Nanobody variants against the transcriptional repressor NrdR

An arginine stood out at this site on NrdR. It sat on a helix among hydrophobic neighbours, offering a binder both a positive charge and a long carbon stem to lean on. None of these nanobodies was made or tested, and every structure and binding effect was computed.

The target sequence was: MKKKLRRGMLKALEKRPVNSDDIEMSISHIKSQLRATGEREVSASMVGNLVMEALKKLDKVAYIRFASVYRSFEDIREFGEEIAKLQD

The starting nanobody was: QVQLVESGGGLVQPGGSLRLSCAASGFTILTALMTWVRQAPGKGPEWIADILGGIITYRDDSTKGRFTISRDNAKNTLYLQMTSLKPEDTALYYCTAEILGGFGLLGGDEYRGPGTQVTVSS

Folding the sequences together gives this model.
Amino acid sequence: MKKKLRRGMLKALEKRPVNSDDIEMSISHIKSQLRATGEREVSASMVGNLVMEALKKLDKVAYIRFASVYRSFEDIREFGEEIAKLQD
Amino acid sequence: QVQLVESGGGLVQPGGSLRLSCAASGFTILTALMTWVRQAPGKGPEWIADILGGIITYRDDSTKGRFTISRDNAKNTLYLQMTSLKPEDTALYYCTAEILGGFGLLGGDEYRGPGTQVTVSS
Repeated sequence: MKKKLRRGMLKALEKRPVNSDDIEMSISHIKSQLRATGEREVSASMVGNLVMEALKKLDKVAYIRFASVYRSFEDIREFGEEIAKLQD
Repeated sequence: QVQLVESGGGLVQPGGSLRLSCAASGFTILTALMTWVRQAPGKGPEWIADILGGIITYRDDSTKGRFTISRDNAKNTLYLQMTSLKPEDTALYYCTAEILGGFGLLGGDEYRGPGTQVTVSS
């Protein structure tokens, strides 16, 4: 549901230097992407992936916060590799 | 047990330099969002900079260009290199850690050290 989308975005961006206009534009873009799939019902994994893509553009730290929960990393090396991907 | 211990503060003249250290134990800084914060008496906290892996964010325009955040993963230690110090930089400097990763904590826990005093005075 779209309430979970907004809540997840705001939680990941808590205390990050990202203005509210950019956040709202990203939420609107995700909603548009979901409508464009033609799906009447969307999966949590689809929404989670779109949120991660949006967060990576907004703030890489917020992206990692969200990914650390969403991806359920089990190994510190796996988590470190995900962080390293963002340095480029 | 998670512990953060800052050091390297002291009295320095305007224009001087200091390097602050934040030694972490009980967790690895590799997967933690590490932050330097300062607080002068009677004022709210000011976030200076944070680092997560190779991702560095400078959050305070007044110290940007003069203060540099870095880390040494092997020593599990966070650093703040301060140059061109001014009297208005006088504050208690402390580090915080938000521990991330898949080790059972949703959103991570945040920890704070006791801080190290920096006083810039002629």

That arginine was the target's Arg65, and it formed a salt bridge with the binder's Glu98. A second bridge joined the target's Arg16, in a loop, to the binder's Asp50, while the target's Val61, Ile64, Ile76 and Phe79 supplied a hydrophobic surface. Each variant was compared with the reference, meaning the best design up to that point, beginning with the starting nanobody.

D50E, G53A and E98A together produced much looser predicted binding than the reference, and no reliable pose. In CDR2, Asp50 had paired with the target's Arg16, and Gly53 had grazed its Ile83 and Gln87. In CDR3, alanine could not replace Glu98 as a charged partner for the target's Arg65. Disturbing both salt bridges was a plausible cause, though the replacements could not be separated.

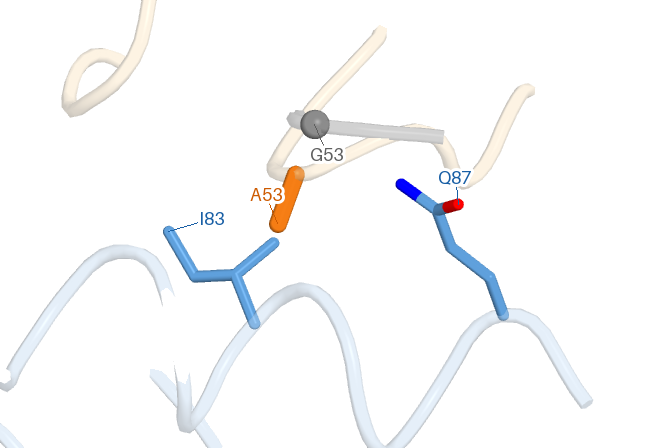
G53A laid onto the earlier pose near the target's Ile83 and Gln87, with the old side chain gray, the new one orange and target residues blue. These views use one predicted model apiece and draw its polar contacts as dashes; the discussion ignores those that don't recur across predictions.

In predicted binding, the L33R variant was severely impaired. Leu33, in CDR1, had rested against the target's Val61, and with arginine there the binder could not be placed with confidence. A long, charged side chain probably suited neither that hydrophobic contact nor the target's positive residues nearby.

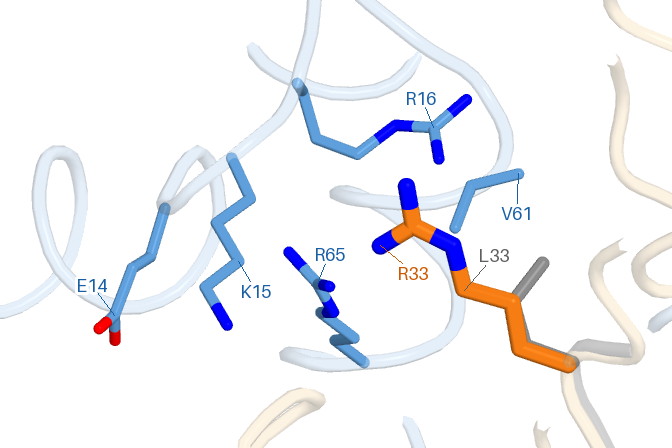
L33R laid onto the earlier pose, with the target's Lys15, Arg16, Val61 and Arg65.

Against the reference, T57N was predicted to leave the nanobody a poorer binder. Thr57, in CDR2, had hydrogen-bonded to the target's Arg16, and the variant had no dependable pose. Asparagine can also form hydrogen bonds, so threonine's shape or reach may have mattered.

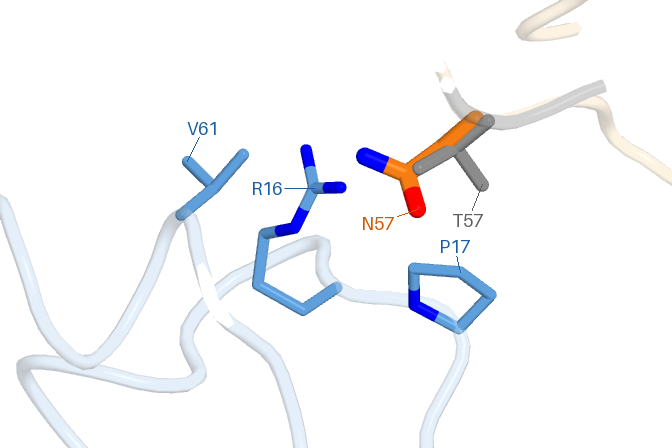
T57N with the target's Arg16, Pro17 and Val61.

The computed result for T31D, L52I and F103L was a loss of binding. Thr31 in CDR1 had touched the target's Ile76 and Phe79, Leu52 in CDR2 its Val61 and Ile64, and Phe103 in CDR3 its Asp75 and Ile76. The new pose was uncertain. A charge beside hydrophobic residues could have been costly, as could either change of shape.

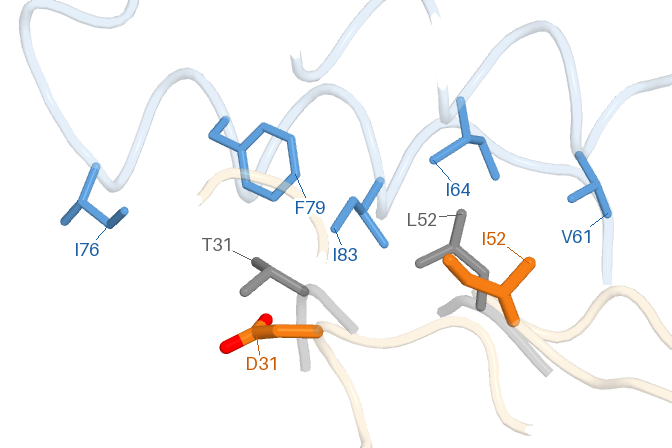
L52I and T31D with the target's Val61, Ile64, Ile76 and Phe79.

The binder with L100I and F103R was a stronger predicted hit, and it became the reference. In CDR3, Ile100 kept leucine's contact with the target's Phe79 and added one with its Arg65. Arg103 gave up phenylalanine's contacts with the target's Asp75 and Ile76 and found no lasting partner. A better fit of isoleucine was one possible reason, but neither replacement was tried alone.

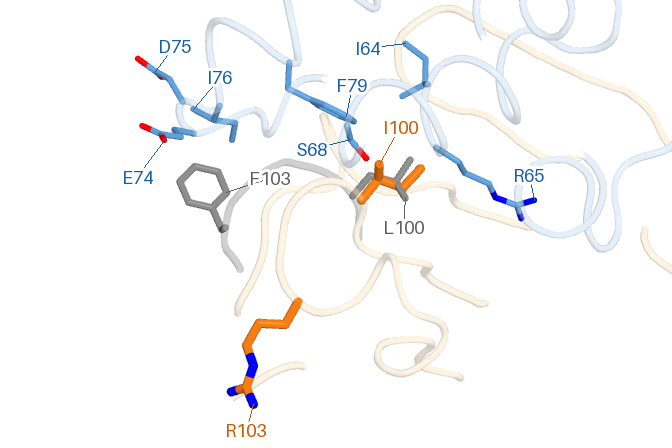
L100I and F103R with the target's Arg65, Asp75, Ile76 and Phe79.

With L105Y introduced, what we saw was tighter predicted binding, and the replacement was carried forward. Leu105, in CDR3, had lain against the target's Arg65 and Val69. Tyrosine kept both, reached the target's Lys11, Ala12 and Phe66, and hydrogen-bonded to the backbone of its Gly8. A broad ring with a polar tip seemed well suited to spanning these helices. Contacts also shifted around CDR2, where the binder lost hydrogen bonds to the target's Lys15 and Arg16 but gained packing against its Pro17, Val61 and Gln87.

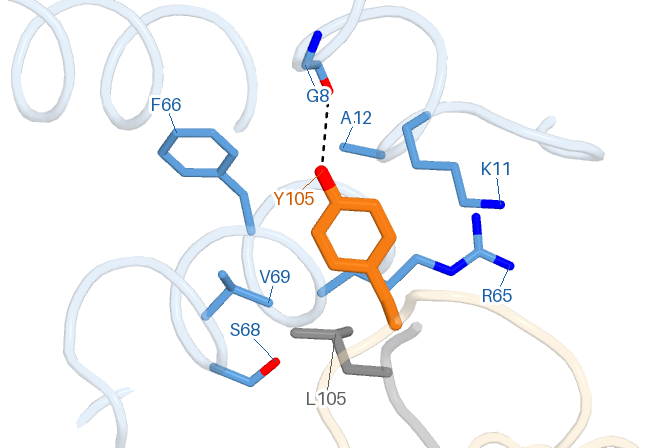
L105Y with the target's Gly8, Lys11, Ala12, Arg65, Phe66 and Val69.

L30I, L52Y and E110S gave far looser modelled binding than the reference, with no trustworthy pose. Leu30 in CDR1 had touched the target's Ile76, Leu52 had nestled among its Val61, Ile64 and Phe79, and Glu110 in CDR3 had formed a salt bridge with its Lys15. Tyrosine may have crowded the hydrophobic patch, and serine could not supply the lost charge.

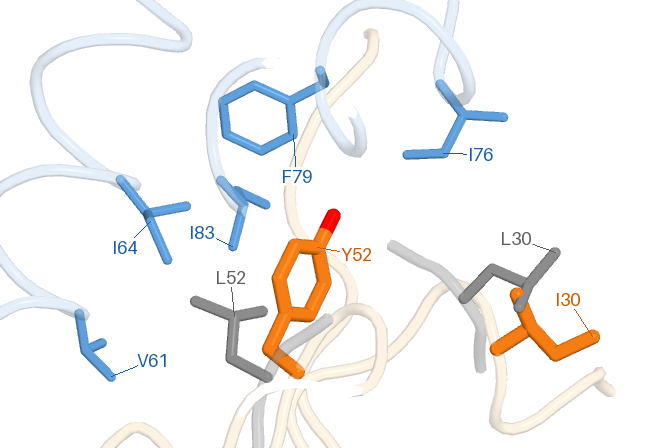
L52Y and L30I with the target's Val61, Ile64, Ile76 and Phe79.

In predicted binding, the variant with G101L, G104P and Y105E was improved, and all three CDR3 replacements entered the reference. Gly101 had only brushed the target's Ser68 and Phe73, whereas leucine lay against its Phe73, Glu74, Asp75, Ile76 and Phe79. Pro104, like the glycine before it, hardly met the target's Val69. Glu105 surrendered the tyrosine's contacts apart from a light touch on that same valine. In CDR2, Thr57 regained its hydrogen bond to the target's Arg16, and the Gly54 backbone gained one to its Gln87. The new leucine may have offset the lost tyrosine, though this variant alone could not assign credit.

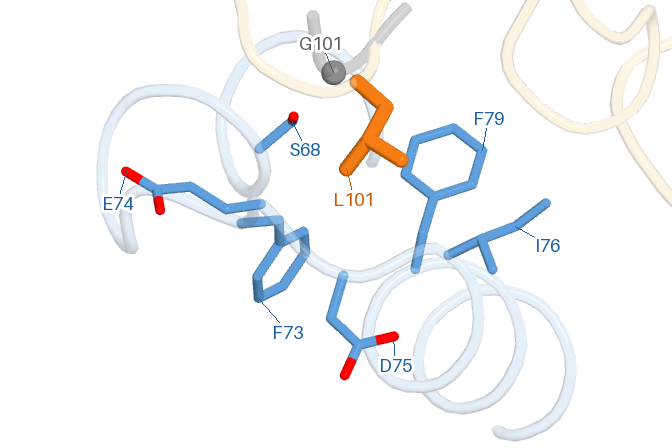
G101L with the target's Phe73, Glu74, Asp75, Ile76 and Phe79.

T28S was predicted to make the nanobody a better binder than the reference, and it was kept. This CDR1 position only skimmed the target's Ile76, as threonine and as serine, so the contacts did not explain the gain.

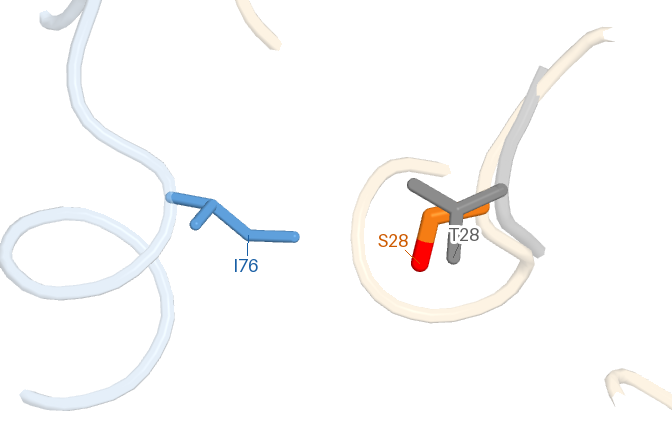
T28S with the target's Ile76.

The prediction for S28F, I100L and L106D was a large loss of binding. Phe28 made fuller contact with the target's Ile76 than serine had. Leu100 kept the target's Arg65 and Phe79, lost its Ile64 and gained a backbone hydrogen bond to its Ser68. Leu106, in CDR3, had covered the target's Gly8, Lys11, Arg65, Phe66 and Val69, much the same patch once occupied by the binder's Tyr105. Aspartate left only a backbone hydrogen bond to that lysine. Losing this hydrophobic cover was a likely cause, even though the binder's Arg103 and Glu105 picked up some packing there.

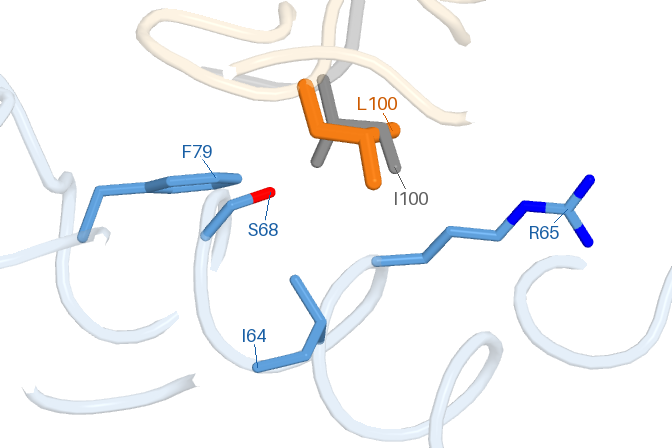
I100L with the target's Ile64, Arg65, Ser68 and Phe79.

D50K, L52M and T57I, all in CDR2, produced much looser computed binding and no credible pose. Asp50 and Thr57 had both held the target's Arg16. Lysine reversed the charge of one, and isoleucine removed the hydroxyl of the other, which probably left that arginine poorly matched. Methionine may also have unsettled the packing of Leu52 against the target's Val61, Ile64, Phe79 and Ile83.

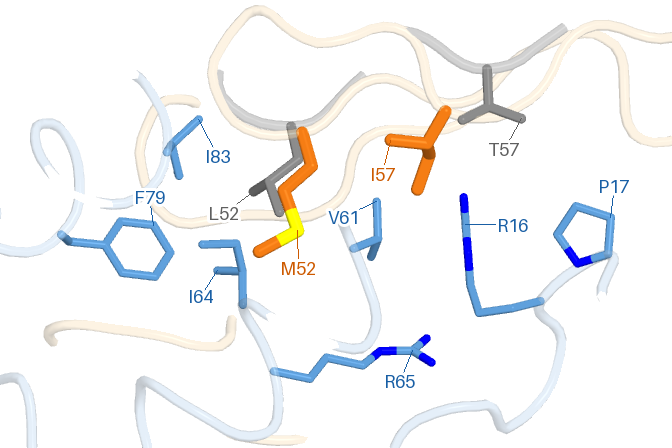
L52M and T57I laid onto the earlier pose, with the target's Arg16, Val61, Ile64, Phe79 and Ile83.

In modelled binding, the L101G variant was badly impaired. Leu101 had spanned the target's Phe73 through Ile76 and its Phe79, while glycine held no stable contact. The binder's Leu52 also lost touch with the target's Ile83, and Leu106 with the target's Lys11. Because this replacement came alone, it showed that the reference depended on Leu101, presumably for the surface that its side chain buried.

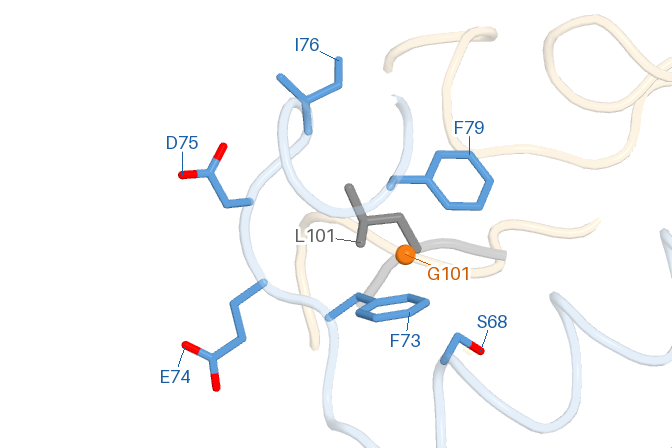
L101G with the target's Phe73, Glu74, Asp75, Ile76 and Phe79.

Against the reference, L30E with G102A was predicted to leave a poorer binder. Glu30 still lay against the target's Ile76, as leucine had. In CDR3, Gly102 had scarcely touched the target, whereas alanine met its Glu74 and made a backbone-to-backbone hydrogen bond with its Phe73. Those added contacts were not enough, perhaps because putting a carboxylate against isoleucine cost more than they returned.

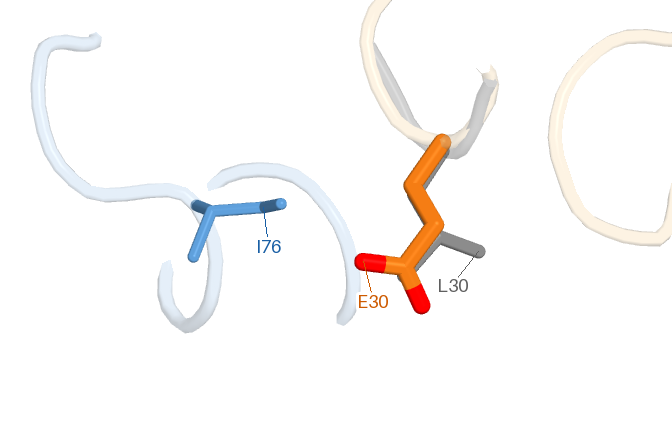
L30E with the target's Ile76.

The computed call for I55V with L101Q was a loss of binding. In CDR2, the shorter valine kept the target's Lys60 but no longer reached its Ile83 and Leu86. Gln101 retained the target's Phe79 and hydrogen-bonded to the backbone of its Phe73, but lost the rest of leucine's packing. Both replacements reduced hydrophobic contact, so either might have been responsible.

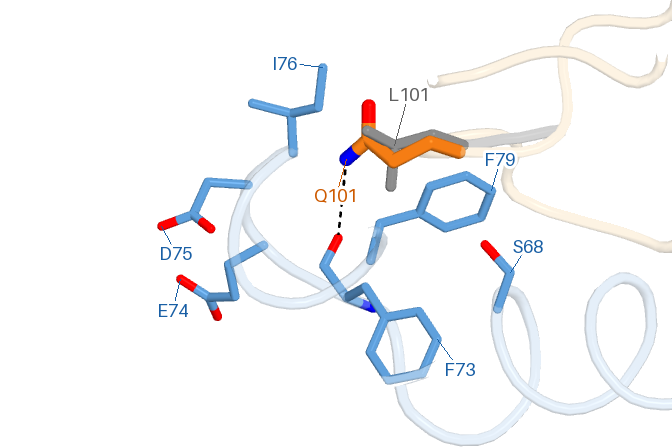
L101Q with the target's Phe73, Ile76 and Phe79.

The binder with G54D and L101G was a far weaker predicted hit than the reference. Gly54 had made a backbone hydrogen bond to the target's Gln87, which aspartate merely grazed. Gly101 traded leucine's broad contact for faint touches on the target's Ser68, Phe73 and Phe79. Since L101G had been very costly alone, the effect of G54D remained unclear.

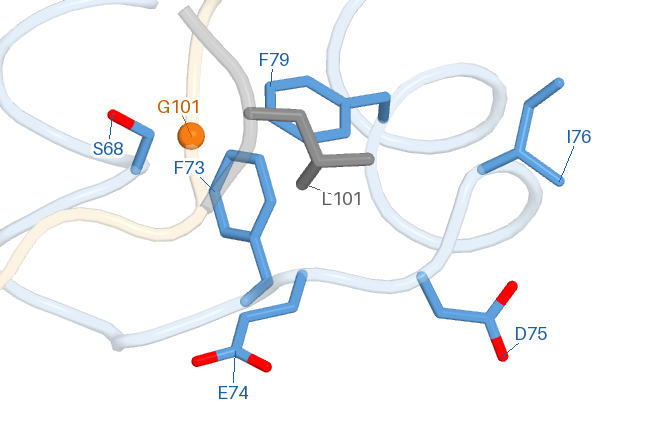
L101G with the target's Ser68, Phe73 and Phe79.

When G102I was introduced, we saw much looser predicted binding. Gly102 had lightly touched the target's Ser68 and Phe73, and isoleucine made no persistent contact. So small a change in contacts did not account for the result. A bulky, branched residue may have hindered the turn of CDR3.

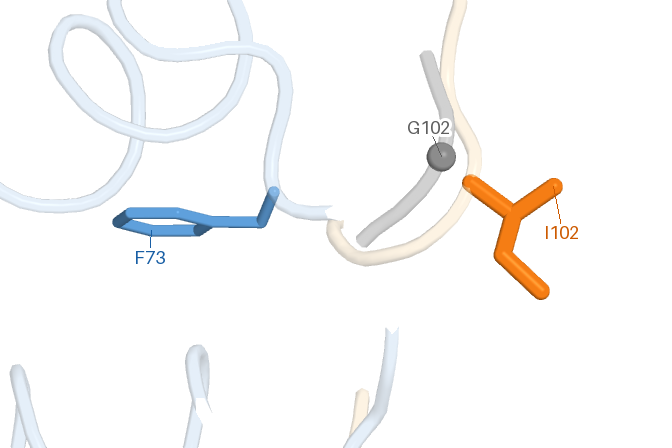
G102I with the target's Phe73.

L106R with G107P produced far looser modelled binding than the reference. Leu106 had covered the target's Gly8, Lys11, Arg65, Phe66 and Val69, and its neighbour Gly107 had just reached that lysine. Neither new residue kept a steady contact. Arginine was probably unwelcome on a hydrophobic patch bordered by positive charges, and proline may have bent the loop as well.

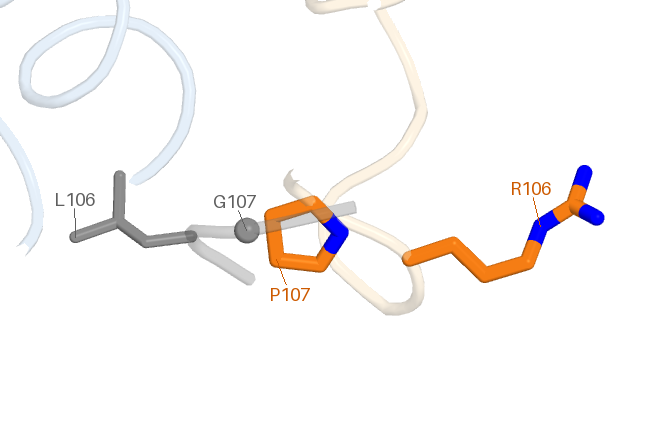
L106R and G107P, with the old binder laid onto the new pose and no target residue near enough to draw.

In predicted binding, the variant with T57W, E98D and P104F was greatly impaired, and its pose was unresolved. Thr57 had hydrogen-bonded to the target's Arg16, Glu98 had paired with its Arg65, and Pro104 had brushed its Val69. Tryptophan may have been too large, aspartate too short, or phenylalanine unsuited to the loop's shape.

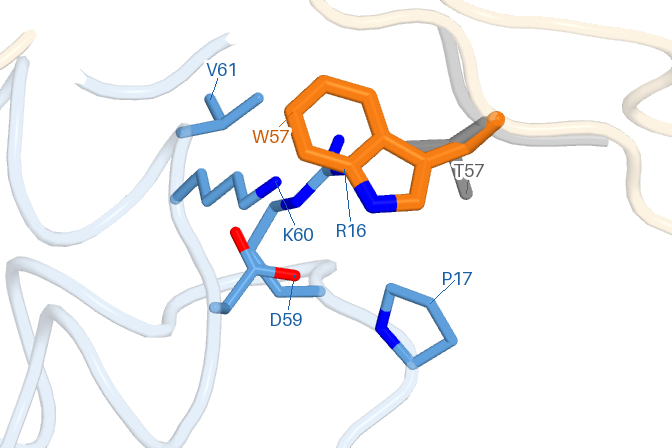
T57W laid onto the earlier pose, with the target's Arg16, Pro17, Lys60 and Val61.

The best design overall was therefore the reference established by T28S. It carried T28S, L100I, G101L, F103R, G104P and L105E, the last by way of tyrosine. It was predicted to bind far better than the start, and its interface was modelled with confidence.

Its sequence was: QVQLVESGGGLVQPGGSLRLSCAASGFSILTALMTWVRQAPGKGPEWIADILGGIITYRDDSTKGRFTISRDNAKNTLYLQMTSLKPEDTALYYCTAEIILGRPELGGDEYRGPGTQVTVSS

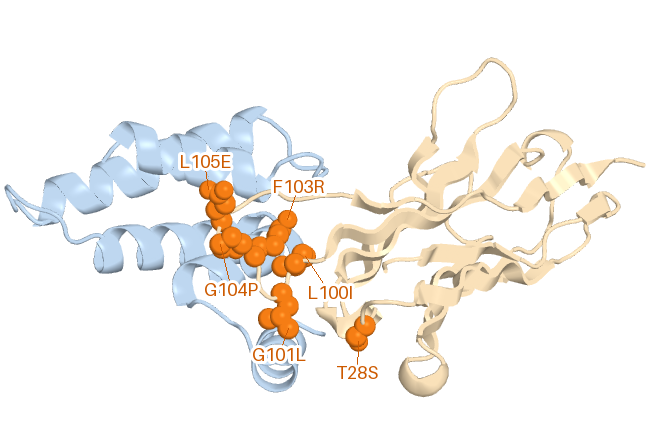
The whole final complex, with the target pale blue, the binder pale orange and the side chains that differ from the start as orange spheres.

What the predictions favored against NrdR was a broad hydrophobic contact with polar partners for two arginines. In the binder's CDR3, that meant Ile100 against the target's Ile64, Arg65 and Phe79, Leu101 along the target's stretch from Phe73 to Phe79, and Leu106 on the patch around the target's Phe66 and Val69. Of these, Leu101 had the most direct support. The binder's Leu30, Leu33, Leu52 and Ile55 extended that aliphatic surface. The target's Arg16 was best served by the binder's acidic Asp50 and small, hydroxyl-bearing Thr57, and the target's Arg65 by the binder's Glu98.

The predictions argued against arginine at binder position 33, asparagine at 57, glycine at 101 and a bulky isoleucine at 102. Less directly, since those replacements came in groups, they also argued against charges at binder positions 30, 31 and 106, against reshaping Leu52, and against changing the length or charge of either acid that met the target's arginines.